# Substitutions in a nanobody against signal recognition particle 19 kDa protein

The target is signal recognition particle 19 kDa protein: MDVGGSDGGSSIKKWNVIYPVYLNSKKTVAEGRRIAAAKACADPTCNEILDSCTYLKIPCKIEQDKAYPRDFFQRGRVRVQLQNEDGSPVNPAIRTKKQLMIQIAELVPKHQGRTKKQEPSASSSAAPTSKSKGGKKKK

The starting nanobody, numbered sequentially rather than by an antibody scheme: QVQLVESGGGLVQAGGSLRLSCAASGIEFDTYFMAWYRQDPGKQRALVARISGSGETTYDDSVKGRFTISRDNAKNTVHLQMNSLKPEDTAVYYCNAKHSFGRLQYWGQGTQVTVSS

The predicted pose of the binder on its target:
Amino acid sequence: MDVGGSDGGSSIKKWNVIYPVYLNSKKTVAEGRRIAAAKACADPTCNEILDSCTYLKIPCKIEQDKAYPRDFFQRGRVRVQLQNEDGSPVNPAIRTKKQLMIQIAELVPKHQGRTKKQEPSASSSAAPTSKSKGGKKKK
Amino acid sequence: QVQLVESGGGLVQAGGSLRLSCAASGIEFDTYFMAWYRQDPGKQRALVARISGSGETTYDDSVKGRFTISRDNAKNTVHLQMNSLKPEDTAVYYCNAKHSFGRLQYWGQGTQVTVSS
Repeated sequence: MDVGGSDGGSSIKKWNVIYPVYLNSKKTVAEGRRIAAAKACADPTCNEILDSCTYLKIPCKIEQDKAYPRDFFQRGRVRVQLQNEDGSPVNPAIRTKKQLMIQIAELVPKHQGRTKKQEPSASSSAAPTSKSKGGKKKK
Repeated sequence: QVQLVESGGGLVQAGGSLRLSCAASGIEFDTYFMAWYRQDPGKQRALVARISGSGETTYDDSVKGRFTISRDNAKNTVHLQMNSLKPEDTAVYYCNAKHSFGRLQYWGQGTQVTVSS
């Protein structure tokens, strides 16, 4: 029985699916990669893919219990919404699944989770001014 | 203009609990890692807990099992629930926002947490 139909008020079952292997530069096309190796990224995780979709304004949800069909040990996938219900693109710059995957692969290496633990930096904003009190600020 | 405003600090007895909150404005909140750092007198700020846009968390070993970071992307807030507090947890706690895919970073002004024995 096919369960790809609408489930209550949600159409998430109709969303596209991205497995991490689709973007993985360390995997061959035979192993599941679906974009050119030069456009792929190393060992992407579902969380990195989800954060990338969020940045790109693409609705998304991780399905942690779903294995990649050709490799049972590759767990997790991300559902992504490319089109609104009227058929228009959710993000006009991203009209296809392949375009989305390429954009995700460009972002993943820049993900803060891949950056080594960093010391605080002076990038902007308020200097601490209330170091002596128990954390309450005066009016 | 970007603001990170901490609240919830104060004086508490050892073994007690506090809940820190940080309200963010002027950023696209869900595209930022949110974090709590703390600074002991005479030391550099150290990471206490961090949470990604997708909710993935990281804790310093000294606070694992006692502290819980959480975020509410609808309200643009991040929280640090601090349980089983020790005098060693006494510090100024800073809210931090760091872009998930860049180097842009913002700090709050800090809130004092003091744990008496």

All structures and binding changes here are computed, not measured.

## D30A+S54N+H99Y

The first candidate alters all three binder CDRs. D30 in CDR1 rests on target T54, and H99 in CDR3 on target Y55. Binder S54 in CDR2 lies against target L50 and hydrogen-bonds to N47 and D51, with a backbone bond to D51 as well.

If you make these substitutions, predicted binding drops sharply, so the starting design remains the current lead. The variant has no reliable pose, and we cannot tell which change is responsible.

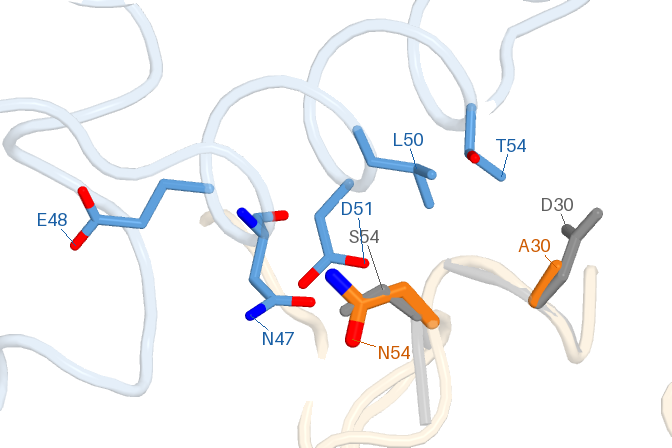
S54N and D30A, laid onto the earlier pose near target N47, D51 and T54, with old side chains gray, new ones orange and target residues blue. Each close-up shows one of several predicted models, with close polar atoms joined by dashes; a bond that most other predictions lack is treated as absent in the text.

## F33R

Binder F33, in CDR1, lays its ring against target H111 and Q112. In the F33R variant, the modelled association is weaker than in the current lead, and phenylalanine stays. The binder shifts, and arginine finds no lasting partner. A flexible, charged chain is probably a poor replacement for a flat packing surface.

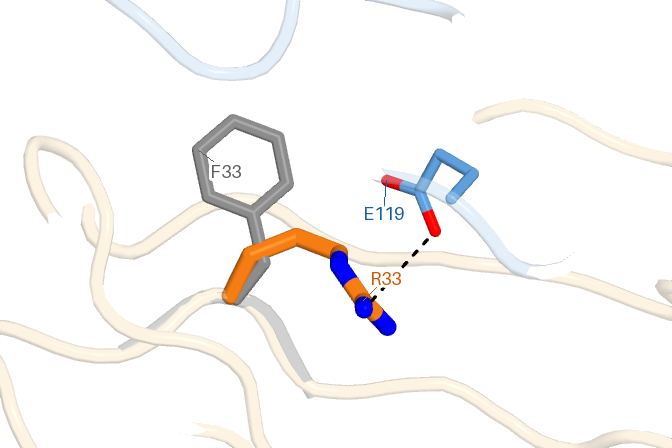
F33R near target E119, with the old binder laid onto the new pose.

## K98Q+L104P+Q105E

In the binder's CDR3, K98 leans on target Q112, L104 has no consistent contact, and Q105 grazes target S123 and S124. The computed verdict is neutral, and none of these changes is kept.

In a shifted pose, Q98 still meets Q112, P104 makes no stable contact, and E105 just reaches target K116. This suggests that the contact at 98 does not need a positive charge.

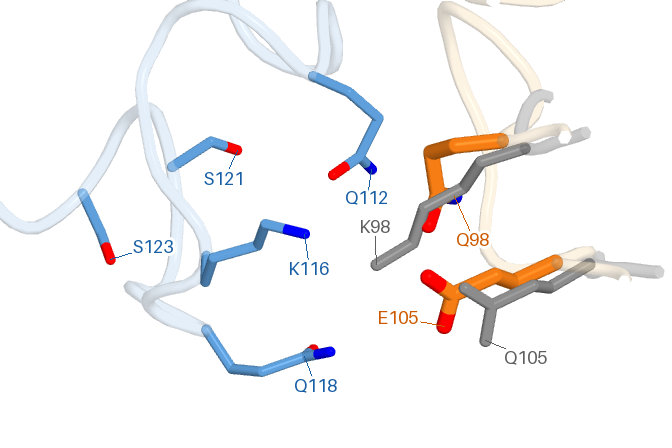
Q105E and K98Q with target Q112, K116 and S123.

## Y32F

Binder Y32 sits in CDR1 with no persistent target contact, and this candidate removes its hydroxyl. The binder with Y32F is predicted to be comparable to the current lead, which is retained.

F32 has no steady partner either. As the pose adjusts, binder E56 gains a hydrogen bond to target N47, while binder S54 loses its side-chain bond to D51. The two may offset each other.

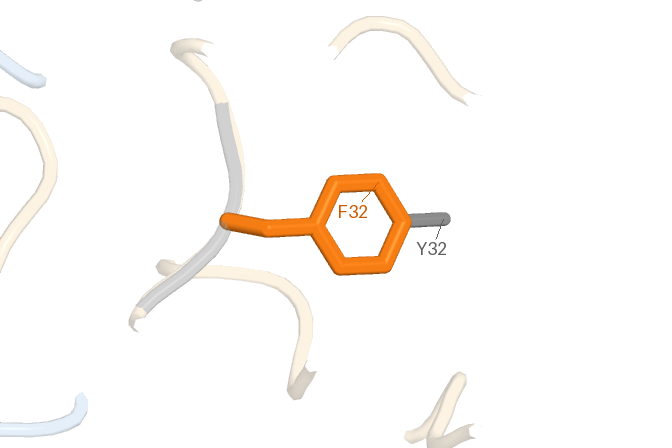
Y32F, with the old binder laid onto the new pose and no target residue close enough to draw.

## D30N+G53R+S54R

Binder D30 touches target T54. In CDR2, G53 skims target D51, beside S54 and its bonds to N47 and D51. This variant's predicted engagement with the target fades severely, and it is dropped.

No dependable pose emerges. Arginines might look attractive near an aspartate, but they may be too large for a turn that approaches the helix so closely. Their effects cannot be separated from that of D30N.

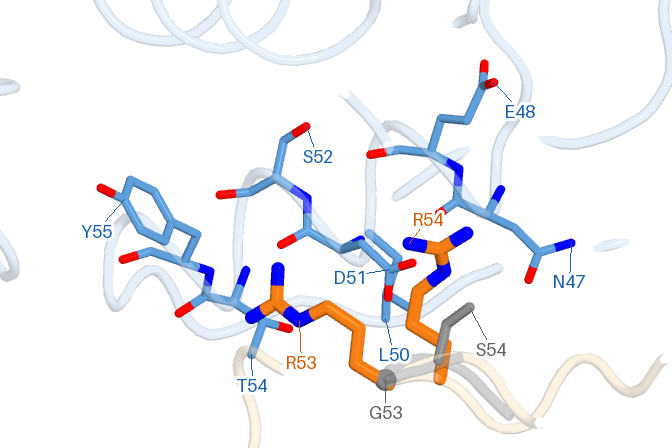
S54R and G53R, laid onto the earlier pose near target N47, L50 and D51.

## S54K

Here only binder S54 changes, the serine seated against target N47, L50 and D51. If you put lysine there, computed binding falls steeply, so the current lead stands.

The binder can no longer be placed with confidence. I suspect lysine can neither fit the space nor reproduce serine's short-range hydrogen bonds, whatever attraction D51 offers.

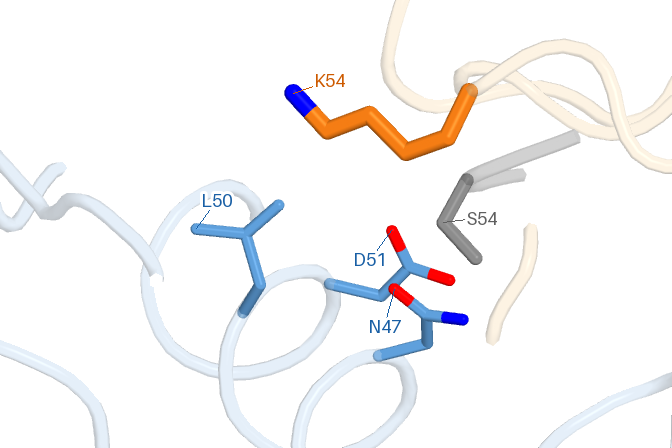
S54K with target N47, L50 and D51.

## F33A+S54G+Y106V

This candidate trims three binder side chains: F33 on target H111 and Q112, S54 on target N47, L50 and D51, and Y106 in CDR3, which has no regular partner. In this variant, the predicted interaction is far weaker than in the current lead, and nothing carries forward.

The pose moves, A33 only brushes Q112, and V106 remains unengaged. G54 keeps just the backbone bond to D51. Losing both the ring and the hydroxyl plausibly explains the drop, though their shares are unknown.

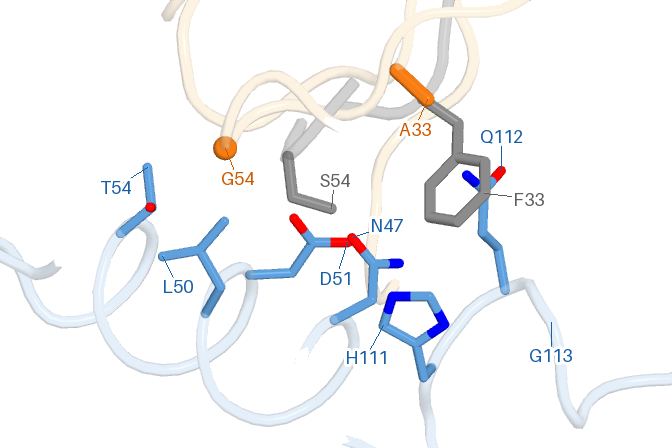
S54G and F33A with target N47, D51, H111 and Q112.

## F33S+S100E+F101T

Binder F33 covers target H111 and Q112, and S100 in CDR3 pairs backbone to backbone with Q112. Binder F101 nestles among target D51, S52 and Y55 on one side and L107, K110 and H111 on the other. The modelled verdict is a heavy loss, and the candidate is set aside.

There is no trustworthy pose to inspect. Threonine is probably too small to bridge those two helices, and glutamate may be repelled by D51, but neither change is tested alone.

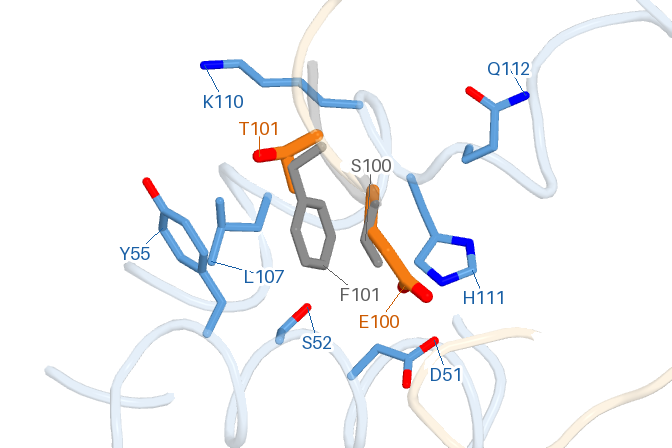
F101T and S100E, laid onto the earlier pose near target D51, Y55, L107 and Q112.

## R103P

Binder R103 lies in CDR3 and makes no sustained contact with the target. The binder with R103P is a stronger predicted hit and becomes the current lead.

The pose shifts, but proline has no sustained contact either, so its contacts do not explain the gain. Because proline restricts the backbone, it may favor a loop shape that presents F101 well.

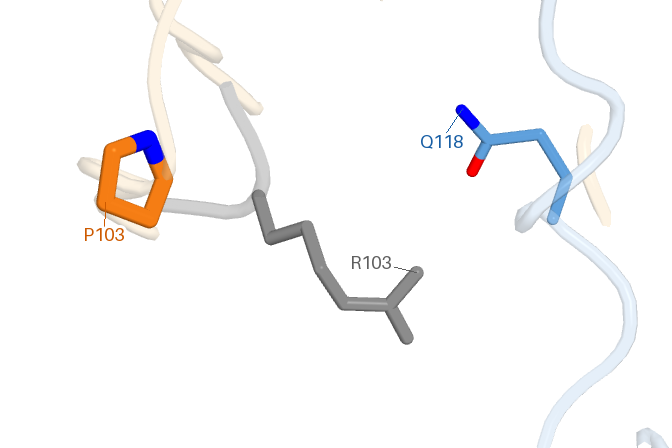
R103P with target Q118.

## T31L

In the current lead, binder T31 of CDR1 lightly touches target T54 and Y55. The T31L variant's engagement is expected to hold steady, and threonine is retained.

Leucine does settle more fully against both residues. The extra packing may be too exposed to be worth much.

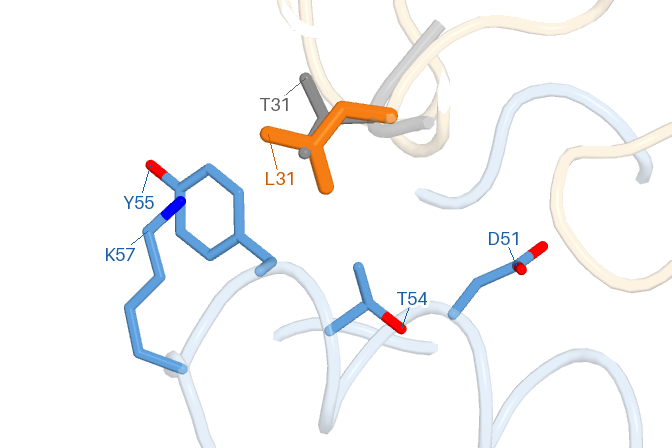
T31L with target T54 and Y55.

## K98L

Binder K98 lies against target Q112. If you replace it with leucine, predicted binding stays about where it is, and the current lead is unchanged.

Leucine keeps that contact through a shift in pose. As glutamine did too, the position seems to supply packing rather than charge.

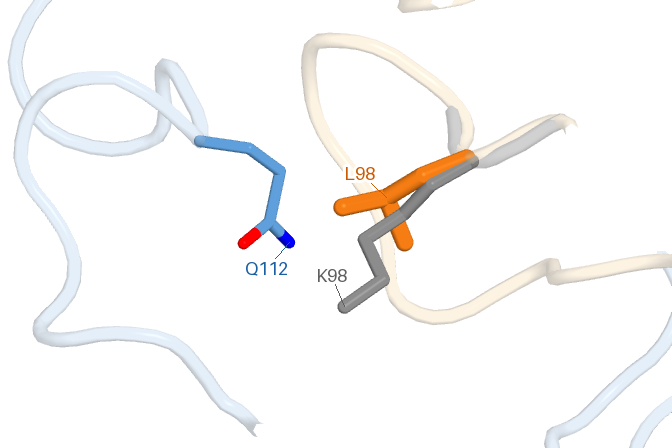
K98L with target Q112, the old binder laid onto the new pose.

## D30L+K98L+G102T

Binder D30 rests on target T54 and K98 on target Q112, while G102 in CDR3 hydrogen-bonds to Q112 through its backbone. In this variant, modelled binding is stronger than in the current lead, so all three substitutions carry forward alongside R103P.

Each new residue preserves its predecessor's contact, and the adjusted pose brings binder T31 against target Y55. K98L alone was neutral, which points to D30L, G102T or the combination. Leucine may suit the methyl group of T54 better than aspartate does, and threonine may stiffen CDR3.

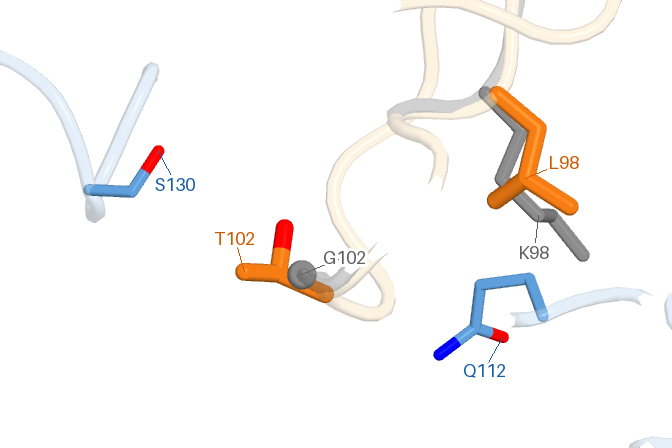
K98L and G102T with target Q112 and S130, the old binder laid onto the new pose.

## S100T

Binder S100 holds target Q112 through a hydrogen bond between their backbones. With threonine there, the predicted verdict is neutral, and serine stays.

T100 keeps the bond and adds packing against target D51 and H111, but the pose moves and binder T102 loses its backbone bond to Q112. Gain and loss may roughly cancel.

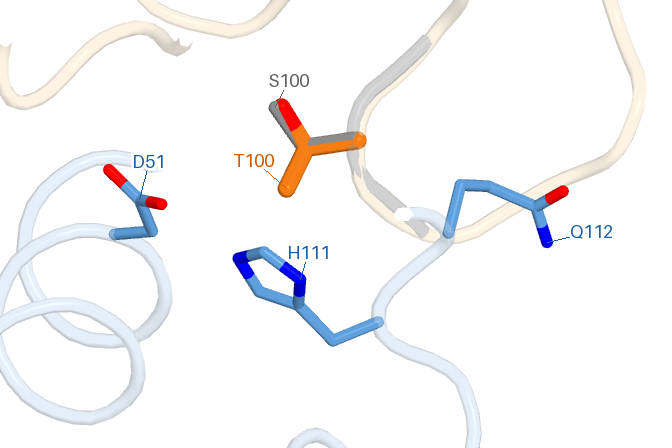
S100T with target D51, H111 and Q112, the old binder laid onto the new pose.

## S54Y

Binder S54 now hydrogen-bonds to target N47, sits against N47 and L50, and keeps its backbone bond to D51. The binder with S54Y is a far weaker predicted hit than the current lead and is discarded.

Tyrosine touches all three residues but makes neither hydrogen bond, and binder L30 and T31 come away from target T54 and Y55. The ring appears to lever the binder off this helix, consistent with lysine being too bulky here.

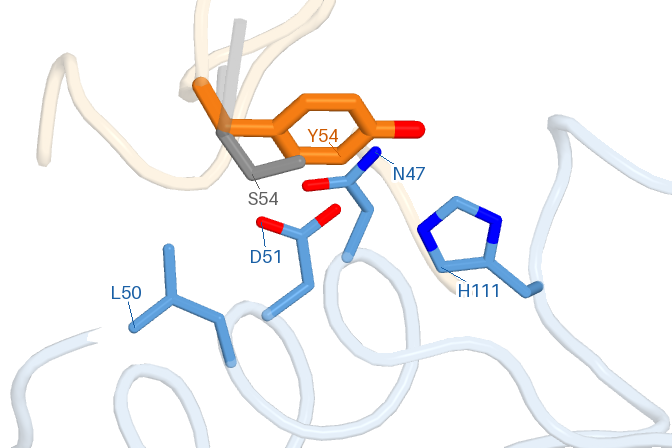
S54Y with target N47, L50, D51 and H111.

## S52K

Binder S52, in CDR2, makes only glancing contact with target D51. The S52K variant's engagement is predicted to fade, so it is not adopted.

Lysine brushes target D51, H111 and G113 without forming a salt bridge, and the shifted binder loses the T102 backbone bond to target Q112. Accommodating the longer chain probably costs more than those faint contacts return.

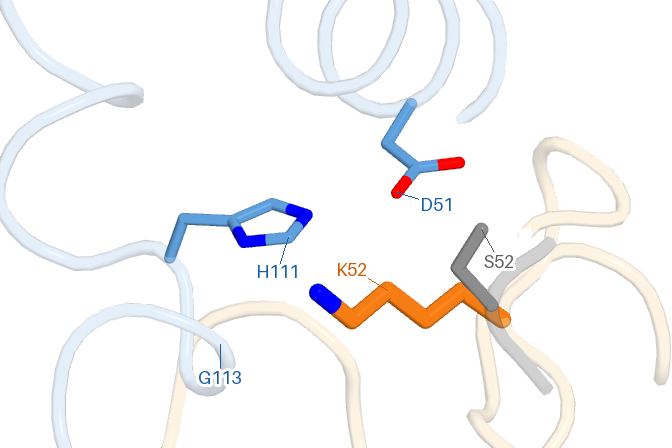
S52K with target D51, H111 and G113.

## Y32V

Binder Y32 still has no stable partner on the target. If you make it valine, computed binding goes down, and the current lead keeps its tyrosine.

Valine has no stable partner either, yet the pose changes and the bond from binder T102 to target Q112 disappears. Since phenylalanine was tolerated, the ring may support the binding loops from within the nanobody.

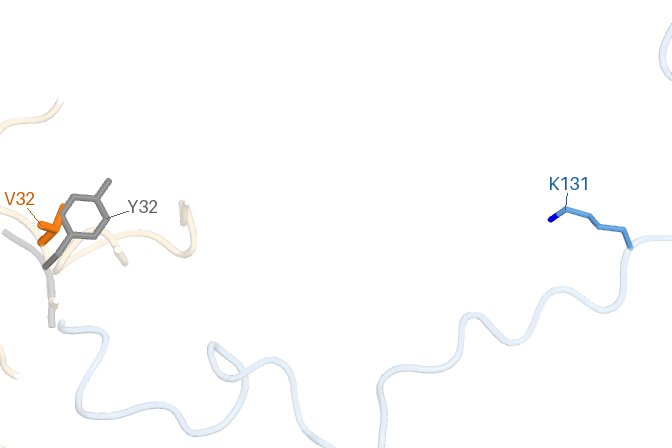
Y32V with target K131.

## F33Y+G53K+L104Y

In the current lead, binder F33 contacts target H111, Q112 and G113, G53 grazes target D51, and L104 lies on target P128. In this variant, the predicted association is much weaker, and the changes are rejected.

No credible pose is found. Crowding by lysine at 53 is a reasonable suspect, since G53R also appeared in a severe loss, but either new tyrosine could contribute.

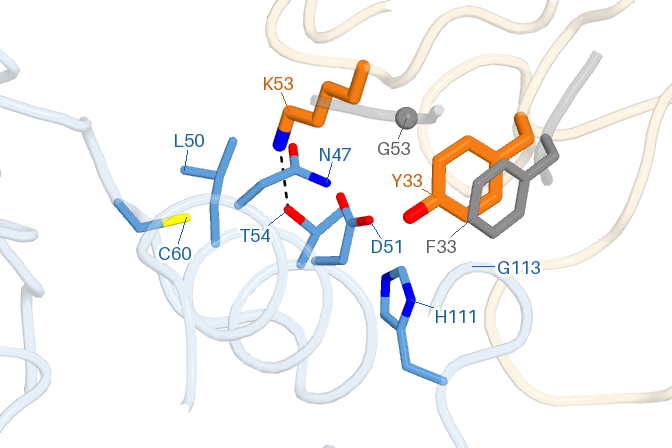
F33Y and G53K with target D51, H111 and G113.

## L98F+S100G+F101L

Binder L98 and S100 both engage target Q112, and F101 spans the target helices bearing Y55 and L107. The computed verdict is a large loss, leaving the current lead in place.

The pose is too uncertain to read contacts from. Leucine may fill the F101 site poorly, glycine may loosen the loop, and phenylalanine may crowd Q112; this candidate cannot distinguish among them.

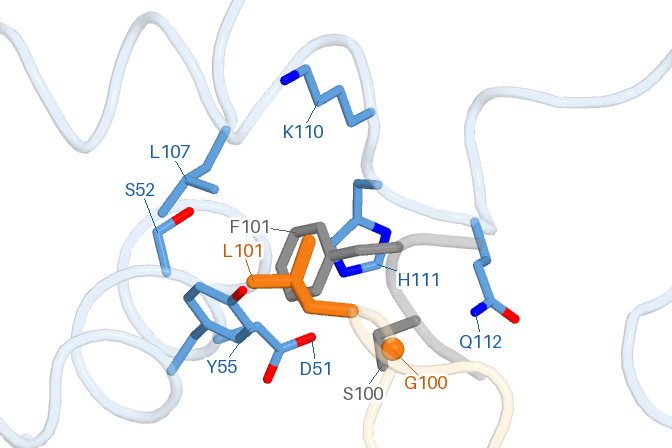
F101L and S100G with target Y55, L107, H111 and Q112.

## D30L+K98L+G102T+R103P and what the target wants

The best design overall carries these four substitutions: QVQLVESGGGLVQAGGSLRLSCAASGIEFLTYFMAWYRQDPGKQRALVARISGSGETTYDDSVKGRFTISRDNAKNTVHLQMNSLKPEDTAVYYCNALHSFTPLQYWGQGTQVTVSS

It is predicted to bind far better than the start, with a confidently modelled interface.

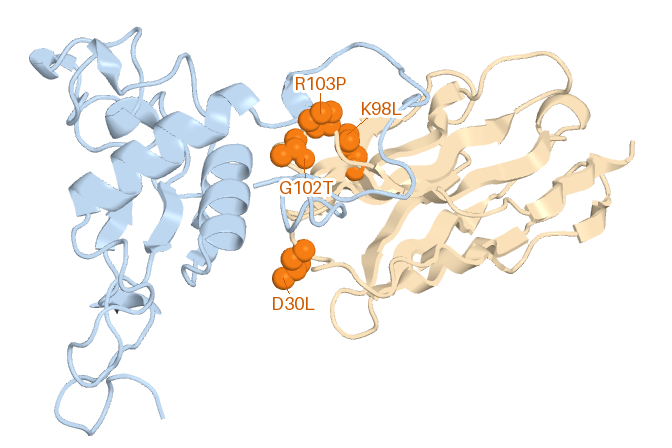
The whole final complex, with the target pale blue, the binder pale orange and the substituted side chains as orange spheres.

The predictions favor a small hydrogen-bonding serine at binder 54, against target N47, L50 and D51. They also favor phenylalanine at 33, over target H111 to G113, and at 101, between the helices, although 101 was only ever changed together with other positions. Target Q112 is held by the backbone of binder 100 and 102 and by packing from 98, where lysine or leucine serves.

Around this core, binder E28 forms a salt bridge with target K57, E56 bonds to N47, and T31 and H99 meet Y55. Binder 104 to 107 lie along the target loop from P120 to P128. Proline is favored at 103, as are leucine at 30 and threonine at 102 when introduced together with L98, and position 32 prefers an aromatic ring.

The predictions argue against bulk at binder 54, arginine at 33, and long basic side chains at 52 and probably 53, despite the nearby acidic D51. Extra packing at 31 or 100 is tolerated but brings no predicted gain.